# Questions and answers on a nanobody for a Sutterella macro domain

The target is a macro domain-containing protein from Sutterella. Macro domains are best known for binding ADP-ribose.

Target sequence: MQPCAISVIKGDITTLDVDAIINSANRSLLGGGGVDRAIHRAAGRELLAECIELCGCPVGESRLTKGYALPARHVIHTVGPVWLGGASDEVETLRRAVTSALDIARDMKFETVACCCISRGIHRFPVDLAAKTTLEAMLAHDFAGRVTVCAYTDEDLEAYKALLPQ

The binder is a nanobody, a single antibody domain that reaches its target mainly through three loops.

Starting binder sequence: EVQLVESGGGVVQPGGSLRLSCAASGSIDEILVMAWYRQAPGKQRELVALIKGDGEIYSADSVKGRFTISRVNAKDTVYLQMNSLRPEDTALYYCYMEAEQGGLELEYWGQGTLVTVSS

Modelled complex:
């Protein structure tokens, strides 16, 4: 198994010029808060229209759209779990969500993807556990491109830095 | 406990108007999306209109120009003004909300209100 190349930055994922950005979406795909709101605003109204045509997405799965007004050519809308205390299979569900996003990136033959911190905002997944679970899923995947984790907050940035080689 | 309470459904003649309302009861920190869906007999549930927390609006092509979604500031209430009603608008209309509550993002559905357009 050949893992993807992983790096982490602090920044605004909506500005990144990559093949796809991985969005932290809700089951409705109608746009929510946090990074999802920022992505929809930056992409423009056509993104919402395409998302509506997809008719939602189950938790643990992903759906592909165009990037519209984003510098990124595509958006991968990934539905991570809401943290409910850890007894509802949230870790495995987040792992499945990340895997499903990278399945799309592999199948589309993308070379560069950027990933927000899935389930971290108003889904409230604990920061260290989310970073660990996400990186484990990325390292286990056979996507061969470059993955940039784009952390919006210092807290998420530091969690990923603690887990990645200097 | 948050609940969505719909009202305003009923029987109306073709060409008539109805106004649906949906009020959220309970404590809500922030509304992210409010929407109306409908389900006609034998058909799948479909999105009719939505309004996002920042005011962005979408209406399905089948209802554009006839239905208007709106939200009253300072209230957790959304309305669907339905004009020029047609028999094909006959359906059970559901209110839907995505909201932040207690630091979690949650989805809520109403019980539905029946709209019948018939002569």
């Amino acid at each position: 198994m050949q893992p993807c190349a992983i790096s982490v930055i602090k920044g605004d994922i909506t500005t990144l010029d990559v093949d796809a950005i991985i969005n932290s979406a809700n089951r409705s795909l109608l746009g929510g808060g946090g990074v999802d709101r920022a992505i929809h605003r930056a992409a423009g109204r056509e993104l919402l229209a395409e998302c509506i045509e997809l008719c939602g997405c189950p938790v643990g799965e992903s759906r592909l759209t165009k990037g519209y007004a984003l510098p990124a050519r595509h958006v991968i809308h990934t539905v991570g779990p809401v943290w409910l205390g850890g007894a509802s299979d949230e870790v495995e569900t987040l792992r499945r969500a990340v895997t499903s996003a990278l399945d799309i990136a592999r199948d589309m033959k993308f070379e560069t993807v950027a990933c927000c911190c899935i389930s971290r905002g108003i889904h409230r997944f604990p920061v260290d556990l989310a970073a660990k679970t996400t990186l484990e899923a990325m390292l286990a995947h056979d996507f061969a491109g470059r993955v940039t984790v784009c952390a919006y907050t210092d807290e998420d940035l530091e969690a990923y830095k603690a887990l990645l080689p200097q | 406990e948050v609940q969505l309470v719909e009202s305003g459904g009923g029987v109306v003649q073709p060409g008539g108007s109805l106004r649906l309302s949906c009020a959220a009861s309970g404590s809500i920190d922030e509304i992210l999306v409010m929407a109306w869906y409908r389900q006609a007999p034998g058909k799948q549930r479909e999105l009719v209109a939505l309004i996002k927390g920042d005011g962005e609006i979408y209406s399905a092509d089948s209802v554009k120009g006839r239905f208007t979604i709106s939200r009253v500031n300072a209230k957790d209430t959304v309305y669907l003004q339905m004009n020029s009603l047609r028999p094909e608008d006959t359906a059970l209309y559901y209110c839907y909300m995505e909201a932040e509550q207690g630091g979690l993002e949650l989805e809520y559905w109403g019980q539905g209100t029946l709209v019948t357009v018939s002569s």

Residues are counted straight along each chain, not by an antibody numbering scheme. Every structure and every verdict on binding here is computed from a modelled interface; none is a laboratory measurement.

How does the starting design sit? All three loops face the target. In the first, the binder's Glu30 pairs with the target's Arg37, Leu32 lies against Gly32 and Gly33, and Val33 meets Leu30. In the second, Leu50 and Lys52 meet Leu30, Glu56 rests on Arg45 and Tyr58 covers Ile52, helped by Leu47 from the framework. The third loop brings Glu98 and Glu105 to Asn26, Glu100 to Ile122, Leu104 to Arg124 and Glu107 to Arg27.

## 1. Glu56Leu with Glu107Asp

What are Glu56Leu and Glu107Asp, made together, likely to do to binding? In the second loop, Glu56 packs against the target's Arg45. In the third, Glu107 packs on Arg27 and forms a salt bridge with it.

Result: Likely nothing; predicted binding is about equal, and the starting design remains the best design so far. Leu56 still packs on Arg45, and Asp107 keeps the salt bridge but not the packing. Asp carries the same charge as Glu, which may be why the shorter side chain is tolerated.

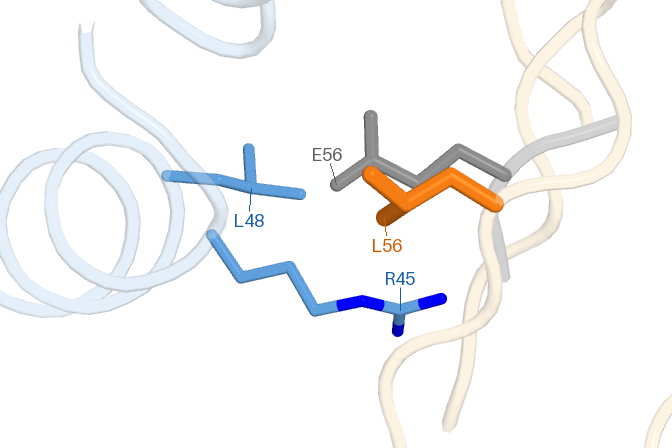
Glu56Leu, with the old side chain gray, the new one orange and the target's Arg45 and Leu48 blue. Dashes in these pictures mark polar contacts in a single prediction; only those that persist from model to model count as bonds in the text.

## 2. Val33Ile

Does Val33Ile disrupt the binder's association with the target? Val33, in the first loop, packs on the target's Leu30.

Result: No, the predicted association is essentially unaffected, and the replacement is not carried forward. Ile33 makes the same contact with Leu30. Both side chains are greasy and similar in size, so a small difference is plausible.

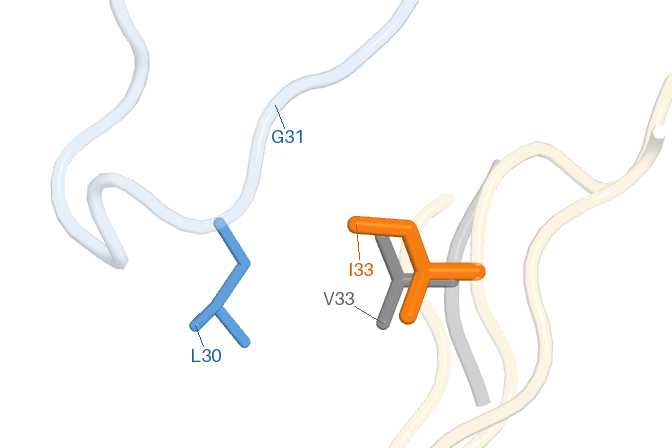
Val33Ile beside the target's Leu30 and Gly31.

## 3. Gly103Asp

Claim: the Gly103Asp variant is a better predicted binder than the best design so far. Agree or disagree? Gly103, in the third loop, only grazes the target's Ile122 and Arg124.

Result: Disagree; it is predicted to be about equal, and the best design stays as it was. Asp103 packs on Arg124, and the side chain of Glu105 gains a hydrogen bond to the backbone of Gly33. Meanwhile Gly102 loses its own backbone hydrogen bond to Arg124. These gains and losses may roughly cancel.

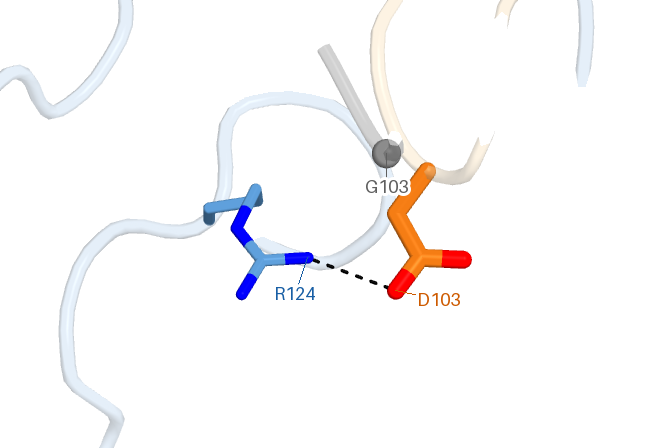
Gly103Asp and the target's Arg124.

## 4. Ile57Gln

What is Ile57Gln likely to do to binding? Ile57 belongs to the second loop but has no lasting contact with the target.

Result: Likely nothing; the prediction is level, and Ile57 stays. Residue 57 now forms a hydrogen bond to the target's Arg45, but through its backbone rather than the new side chain. A side chain that does not engage the target may simply have little to change.

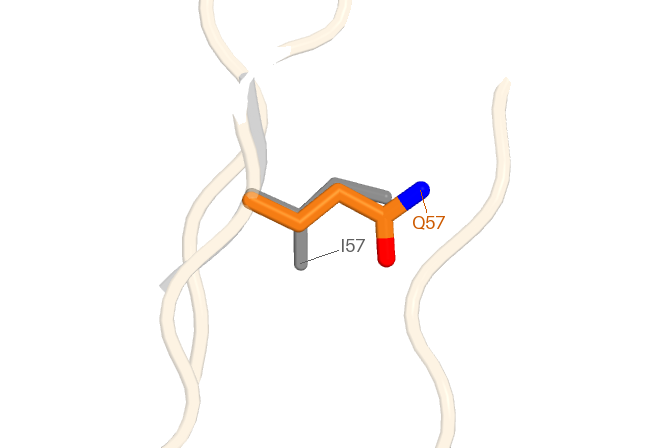
Ile57Gln, with no target residue close enough to be drawn.

## 5. Glu107Lys

Does Glu107Lys disrupt the binder's association with the target? Glu107 packs on the target's Arg27 and holds it in a salt bridge.

Result: Yes, the association is predicted to be disrupted, and the replacement is dropped. Lys107 has only slight contact with Arg27 and Ser28. Lysine and arginine are both positively charged, so an attraction has probably become a repulsion. Asp107, tried earlier alongside another replacement, kept the negative charge and the salt bridge.

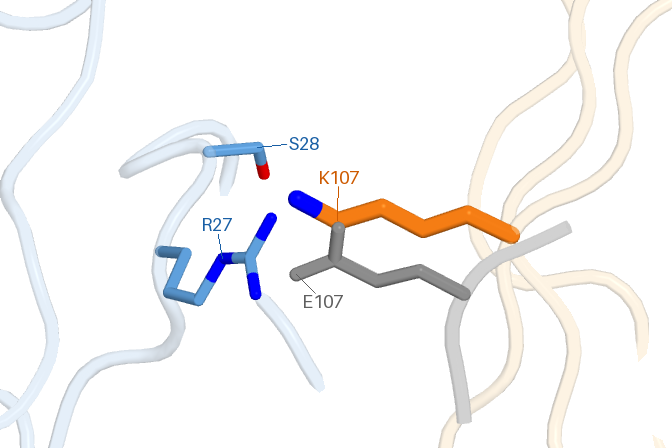
Glu107Lys near the target's Arg27 and Ser28.

## 6. Lys52Asn

Claim: the Lys52Asn variant is predicted to bind better than the best design so far. Agree or disagree? Lys52, in the second loop, uses its side chain to hydrogen-bond to the backbone of the target's Leu30.

Result: Disagree; it comes out about equal, and Lys52 is kept. Asn52 makes no steady contact, probably because it is shorter. Nearby, the binder's Asp54 gains a salt bridge with Arg37, which may make up for the loss.

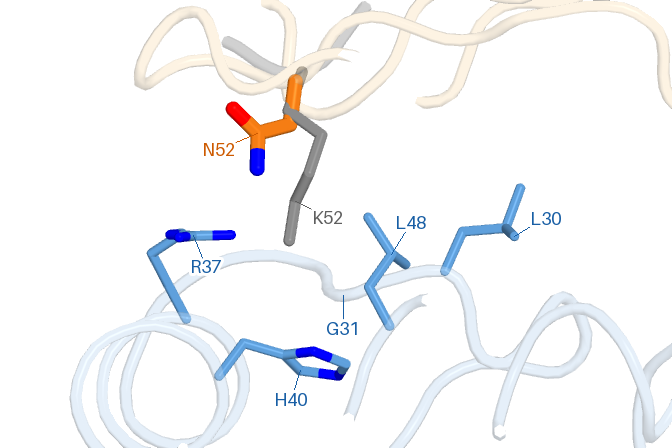
Lys52Asn with the target's Leu30, Gly31, Arg37, His40 and Leu48.

## 7. Leu32Phe

What is Leu32Phe likely to do to binding? Leu32, in the first loop, packs on the target's Gly32 and Gly33.

Result: Likely enhance it. The predicted gain is plain, and Phe32 is carried forward in the new best design so far. Phe32 keeps both glycine contacts and adds Arg37 and Ile122. The larger aromatic ring probably covers more of the surface than leucine could.

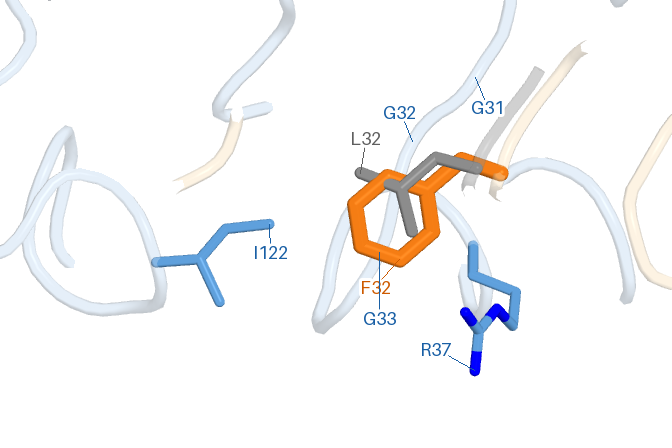
Leu32Phe among the target's Gly31, Gly32, Gly33, Arg37 and Ile122.

## 8. Glu30Tyr with Glu105Ile

Do Glu30Tyr and Glu105Ile together disrupt the binder's association with the target? Glu30 forms a salt bridge with the target's Arg37. Glu105 hydrogen-bonds to Asn26, packs on Ile122 and shares a backbone-to-backbone hydrogen bond with it.

Result: No, the predicted association is about unchanged, and neither replacement is kept. Tyr30 finds no steady contact. Ile105 gives up the hydrogen bonds but packs on Asn26, Val82, Ile122 and His123. That wider greasy contact may offset the lost polar ones, though the pair cannot be separated.

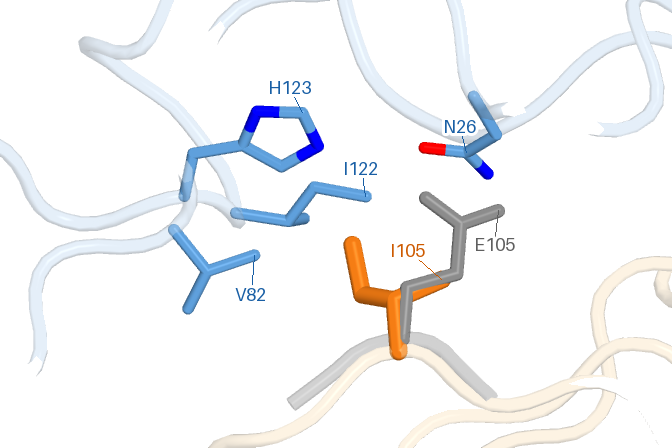
Glu105Ile, with the old binder laid onto the new pose and the target's Asn26, Val82, Ile122 and His123 shown.

## 9. Val33Lys with Glu105Ser

Claim: the variant with Val33Lys and Glu105Ser is a better predicted binder than the best design so far. Agree or disagree? Val33 packs on the target's Leu30; Glu105 bonds to Asn26 and both packs on and bonds to Ile122.

Result: Disagree; it is predicted to bind far worse, and both are rejected. The model no longer settles on a trustworthy placement, so new contacts cannot be read. Lysine puts a charge where a greasy side chain met Leu30, and serine is smaller and uncharged. Either could contribute, but the step does not say which matters more.

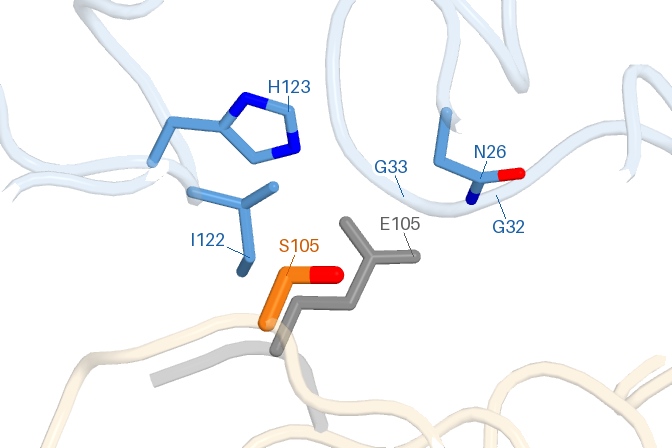
Glu105Ser and the target's Asn26, Gly32, Gly33, Ile122 and His123.

## 10. Tyr96Gln with Leu104Tyr

What are Tyr96Gln and Leu104Tyr likely to do to binding? Both sit in the third loop. Tyr96 lies at the edge of the target's Ser28, while Leu104 packs on Arg124.

Result: Likely nothing; the prediction is about equal, and the best design stands. Gln96 has no steady contact. Tyr104 keeps Arg124 and reaches Val82 as well, as its larger ring might allow, but the binder's Asp54 loses a salt bridge with Arg41.

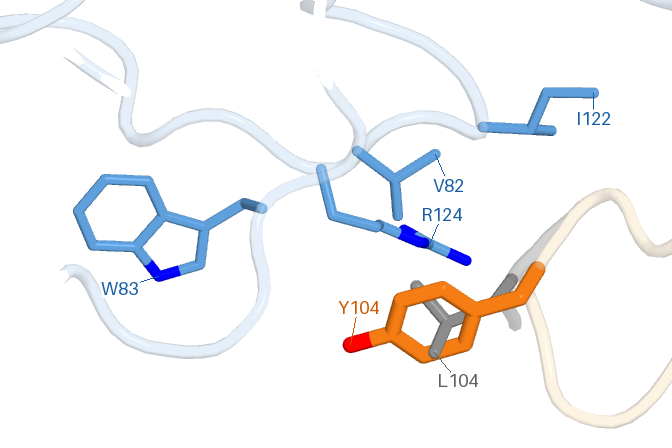
Leu104Tyr with the target's Val82, Trp83, Ile122 and Arg124.

## 11. Tyr58Trp with Gln101Val

Do Tyr58Trp and Gln101Val together disrupt the binder's association with the target? Tyr58, at the end of the second loop, packs on the target's Ile52. Gln101, in the third, has no steady contact.

Result: No, the association is predicted to be promoted, clearly so, and both replacements enter the new best design so far. Trp58 still packs on Ile52, and Val101 still touches nothing steadily. The side chain of Glu105 gains a hydrogen bond to the backbone of Gly33. Tryptophan's larger aromatic surface may help, but credit cannot be divided between the two.

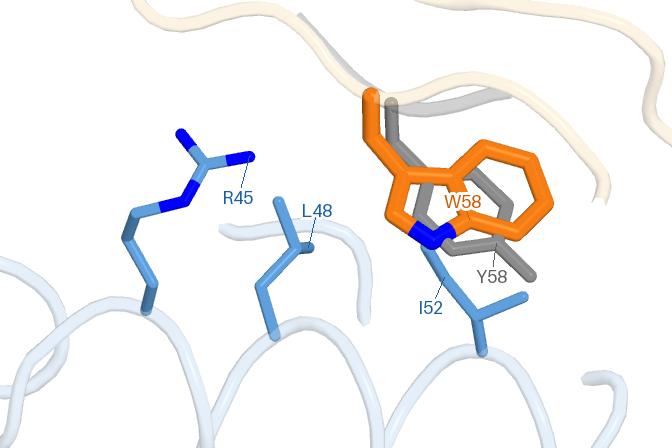
Tyr58Trp near the target's Arg45, Leu48 and Ile52.

## 12. Phe32Leu with Trp58Tyr

Claim: the variant with Phe32Leu and Trp58Tyr is predicted to bind better than the best design so far. Agree or disagree? Phe32 packs on the target's Gly32, Gly33 and Ile122; Trp58 packs on Ile52.

Result: Disagree; it is predicted to be far worse, so Phe32 and Trp58 stay. Leu32 keeps the glycines but loses Ile122, and Tyr58 still covers Ile52. Glu105 also loses its bond to the backbone of Gly33. Two smaller side chains probably bury less surface, though their separate costs are unknown.

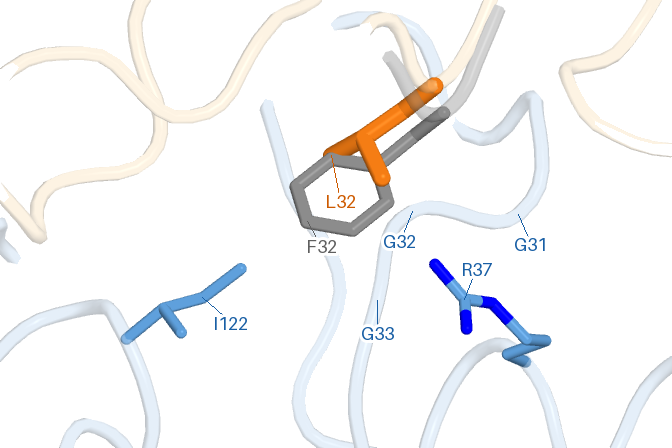
Phe32Leu with the target's Gly31, Gly32, Gly33, Arg37 and Ile122.

## 13. Glu56Asp with Glu105Arg

What are Glu56Asp and Glu105Arg likely to do to binding? Glu56 packs on the target's Arg45 and pairs with its charge. Glu105 bonds to Asn26, Ile122 and the backbone of Gly33, and packs on Asn26 and Ile122.

Result: Likely diminish it, by a large margin, so both are left out. Asp56 keeps the salt bridge without the packing. Arg105 still packs on Asn26 and Ile122, but its only hydrogen bond is to the backbone of Gly31. Reversing the charge at 105 is a likely contributor, though the replacements came together.

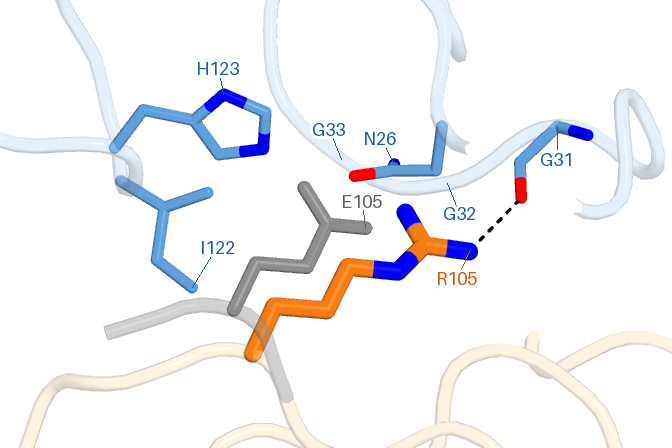
Glu105Arg among the target's Asn26, Gly31, Gly32, Gly33, Ile122 and His123.

## 14. Lys52Tyr with Tyr96Arg

Do Lys52Tyr and Tyr96Arg together disrupt the binder's association with the target? Lys52 hydrogen-bonds to the backbone of the target's Leu30, and Tyr96 packs on Ser28.

Result: No, the predicted association is about unaffected, and neither is adopted. Tyr52 keeps the bond to Leu30 and adds packing on Arg37, while Arg96 has only faint contact with Asn26 and Ser28. Around them, Asp54 and Glu56 gain salt bridges with Arg37 as Glu30 loses its own, and Glu98 loses its bond to Ser28. The contacts show trade-offs without a clear winner.

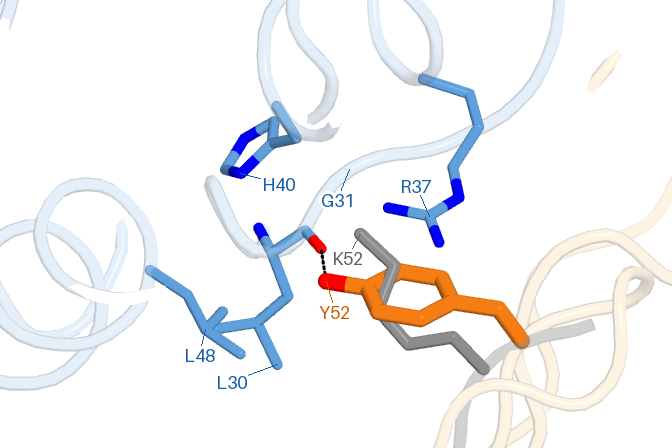
Lys52Tyr with the target's Leu30, Gly31, Arg37, His40 and Leu48.

## 15. Glu98Ile

Claim: the Glu98Ile variant is a better predicted binder than the best design so far. Agree or disagree? Glu98, early in the third loop, hydrogen-bonds to the target's Asn26 and Ser28.

Result: Agree; it is predicted to bind better, by a plain margin, and Ile98 is carried forward in the new best design so far. Ile98 drops those bonds and packs on Asn26, while Glu105 gains packing and a hydrogen bond with His123. A greasy side chain may suit this spot better than a charged one with no salt-bridge partner.

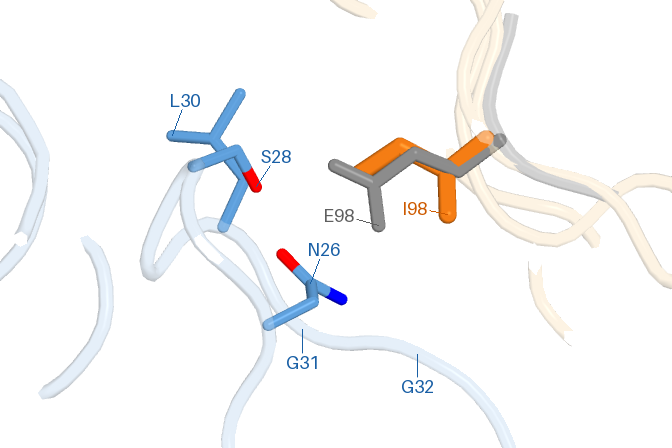
Glu98Ile near the target's Asn26, Ser28, Leu30, Gly31 and Gly32.

## 16. Glu105Leu with Glu107Gln

What are Glu105Leu and Glu107Gln likely to do to binding? Glu105 bonds to the target's Asn26, His123, Ile122 and the backbone of Gly33; Glu107 forms a salt bridge with Arg27.

Result: Likely diminish it, and severely; both are refused. No dependable placement emerges, so the new contacts are unknown. Two negative charges disappear at once, which probably hurts, but the blame cannot be divided.

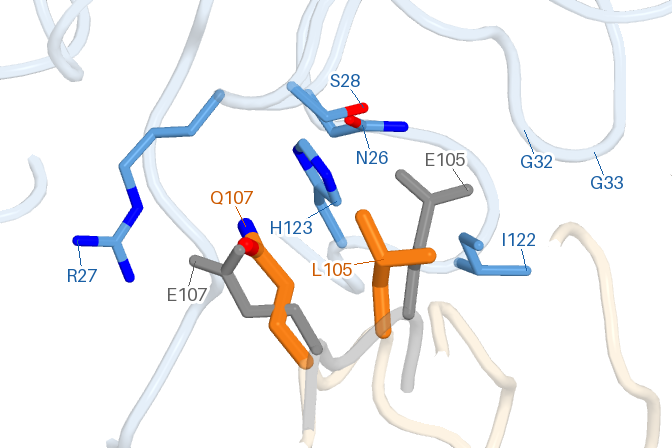
Glu105Leu and Glu107Gln with the target's Asn26, Arg27, Ser28, Gly32, Gly33, Ile122 and His123.

## 17. Ile98Leu

Does Ile98Leu disrupt the binder's association with the target? Ile98 packs on the target's Asn26.

Result: No, the predicted association is about unaffected, and Ile98 remains. Leu98 also packs on Asn26. Glu107 gains packing on Arg27, while Glu105 loses its hydrogen bond to Asn26. The two side chains are equally greasy and alike in size, which fits the small difference.

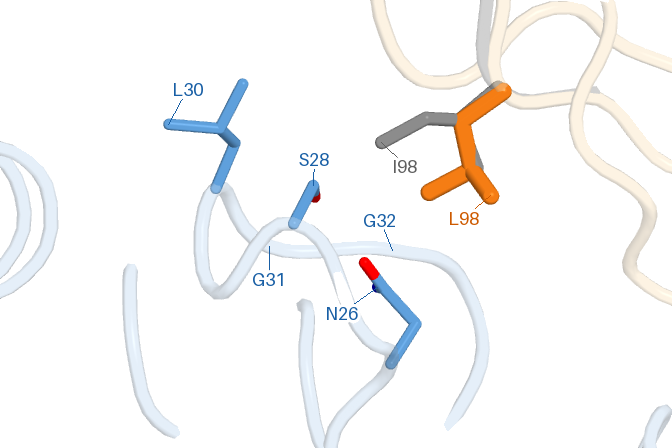
Ile98Leu near the target's Asn26, Ser28, Leu30, Gly31 and Gly32.

## Which design comes out on top?

The overall best carries Leu32Phe, Tyr58Trp, Gln101Val and Glu98Ile, and is predicted to bind far better than the starting design.

Final binder sequence: EVQLVESGGGVVQPGGSLRLSCAASGSIDEIFVMAWYRQAPGKQRELVALIKGDGEIWSADSVKGRFTISRVNAKDTVYLQMNSLRPEDTALYYCYMIAEVGGLELEYWGQGTLVTVSS

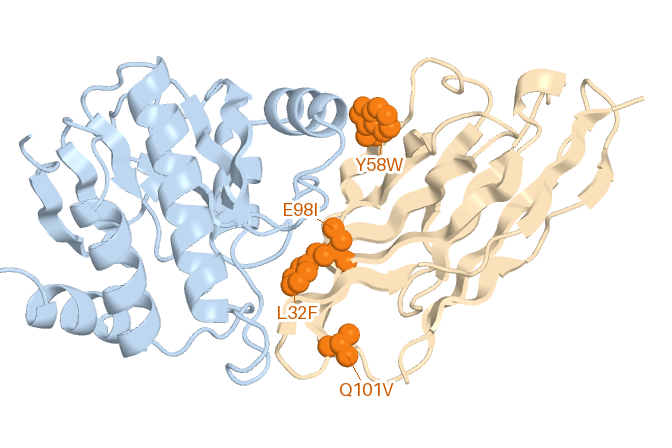
The whole final complex, with the target pale blue, the binder pale orange and the side chains that differ from the start as orange spheres.

## What does this target want from a binder?

The predictions favor a large aromatic at 32, over the target's glycine loop and Ile122. This is the best supported lesson: Phe32 helped alone, and a variant that lost it fared far worse, though Trp58 was lost too. Tryptophan at 58, against Ile52, also looks favorable, but it was never tested alone. At 98, a greasy side chain beside Asn26 is favored over glutamate, with Ile and Leu about equal.

At 107, keep a negative charge facing Arg27: Asp was tolerated, while Lys alone was worse. At 105, Glu is the safest choice. Ser, Arg and Leu each appeared in much weaker variants, always with a second replacement, yet Ile was tolerated in an earlier background. At 33, a greasy residue suits Leu30; Lys appeared only in a failing pair.

Positions 52, 57, 96, 103 and 104 look forgiving in the replacements tried. Above all, the predictions advise against placing positive charge beside the target's Arg27, and against giving up the aromatics at 32 and 58 together.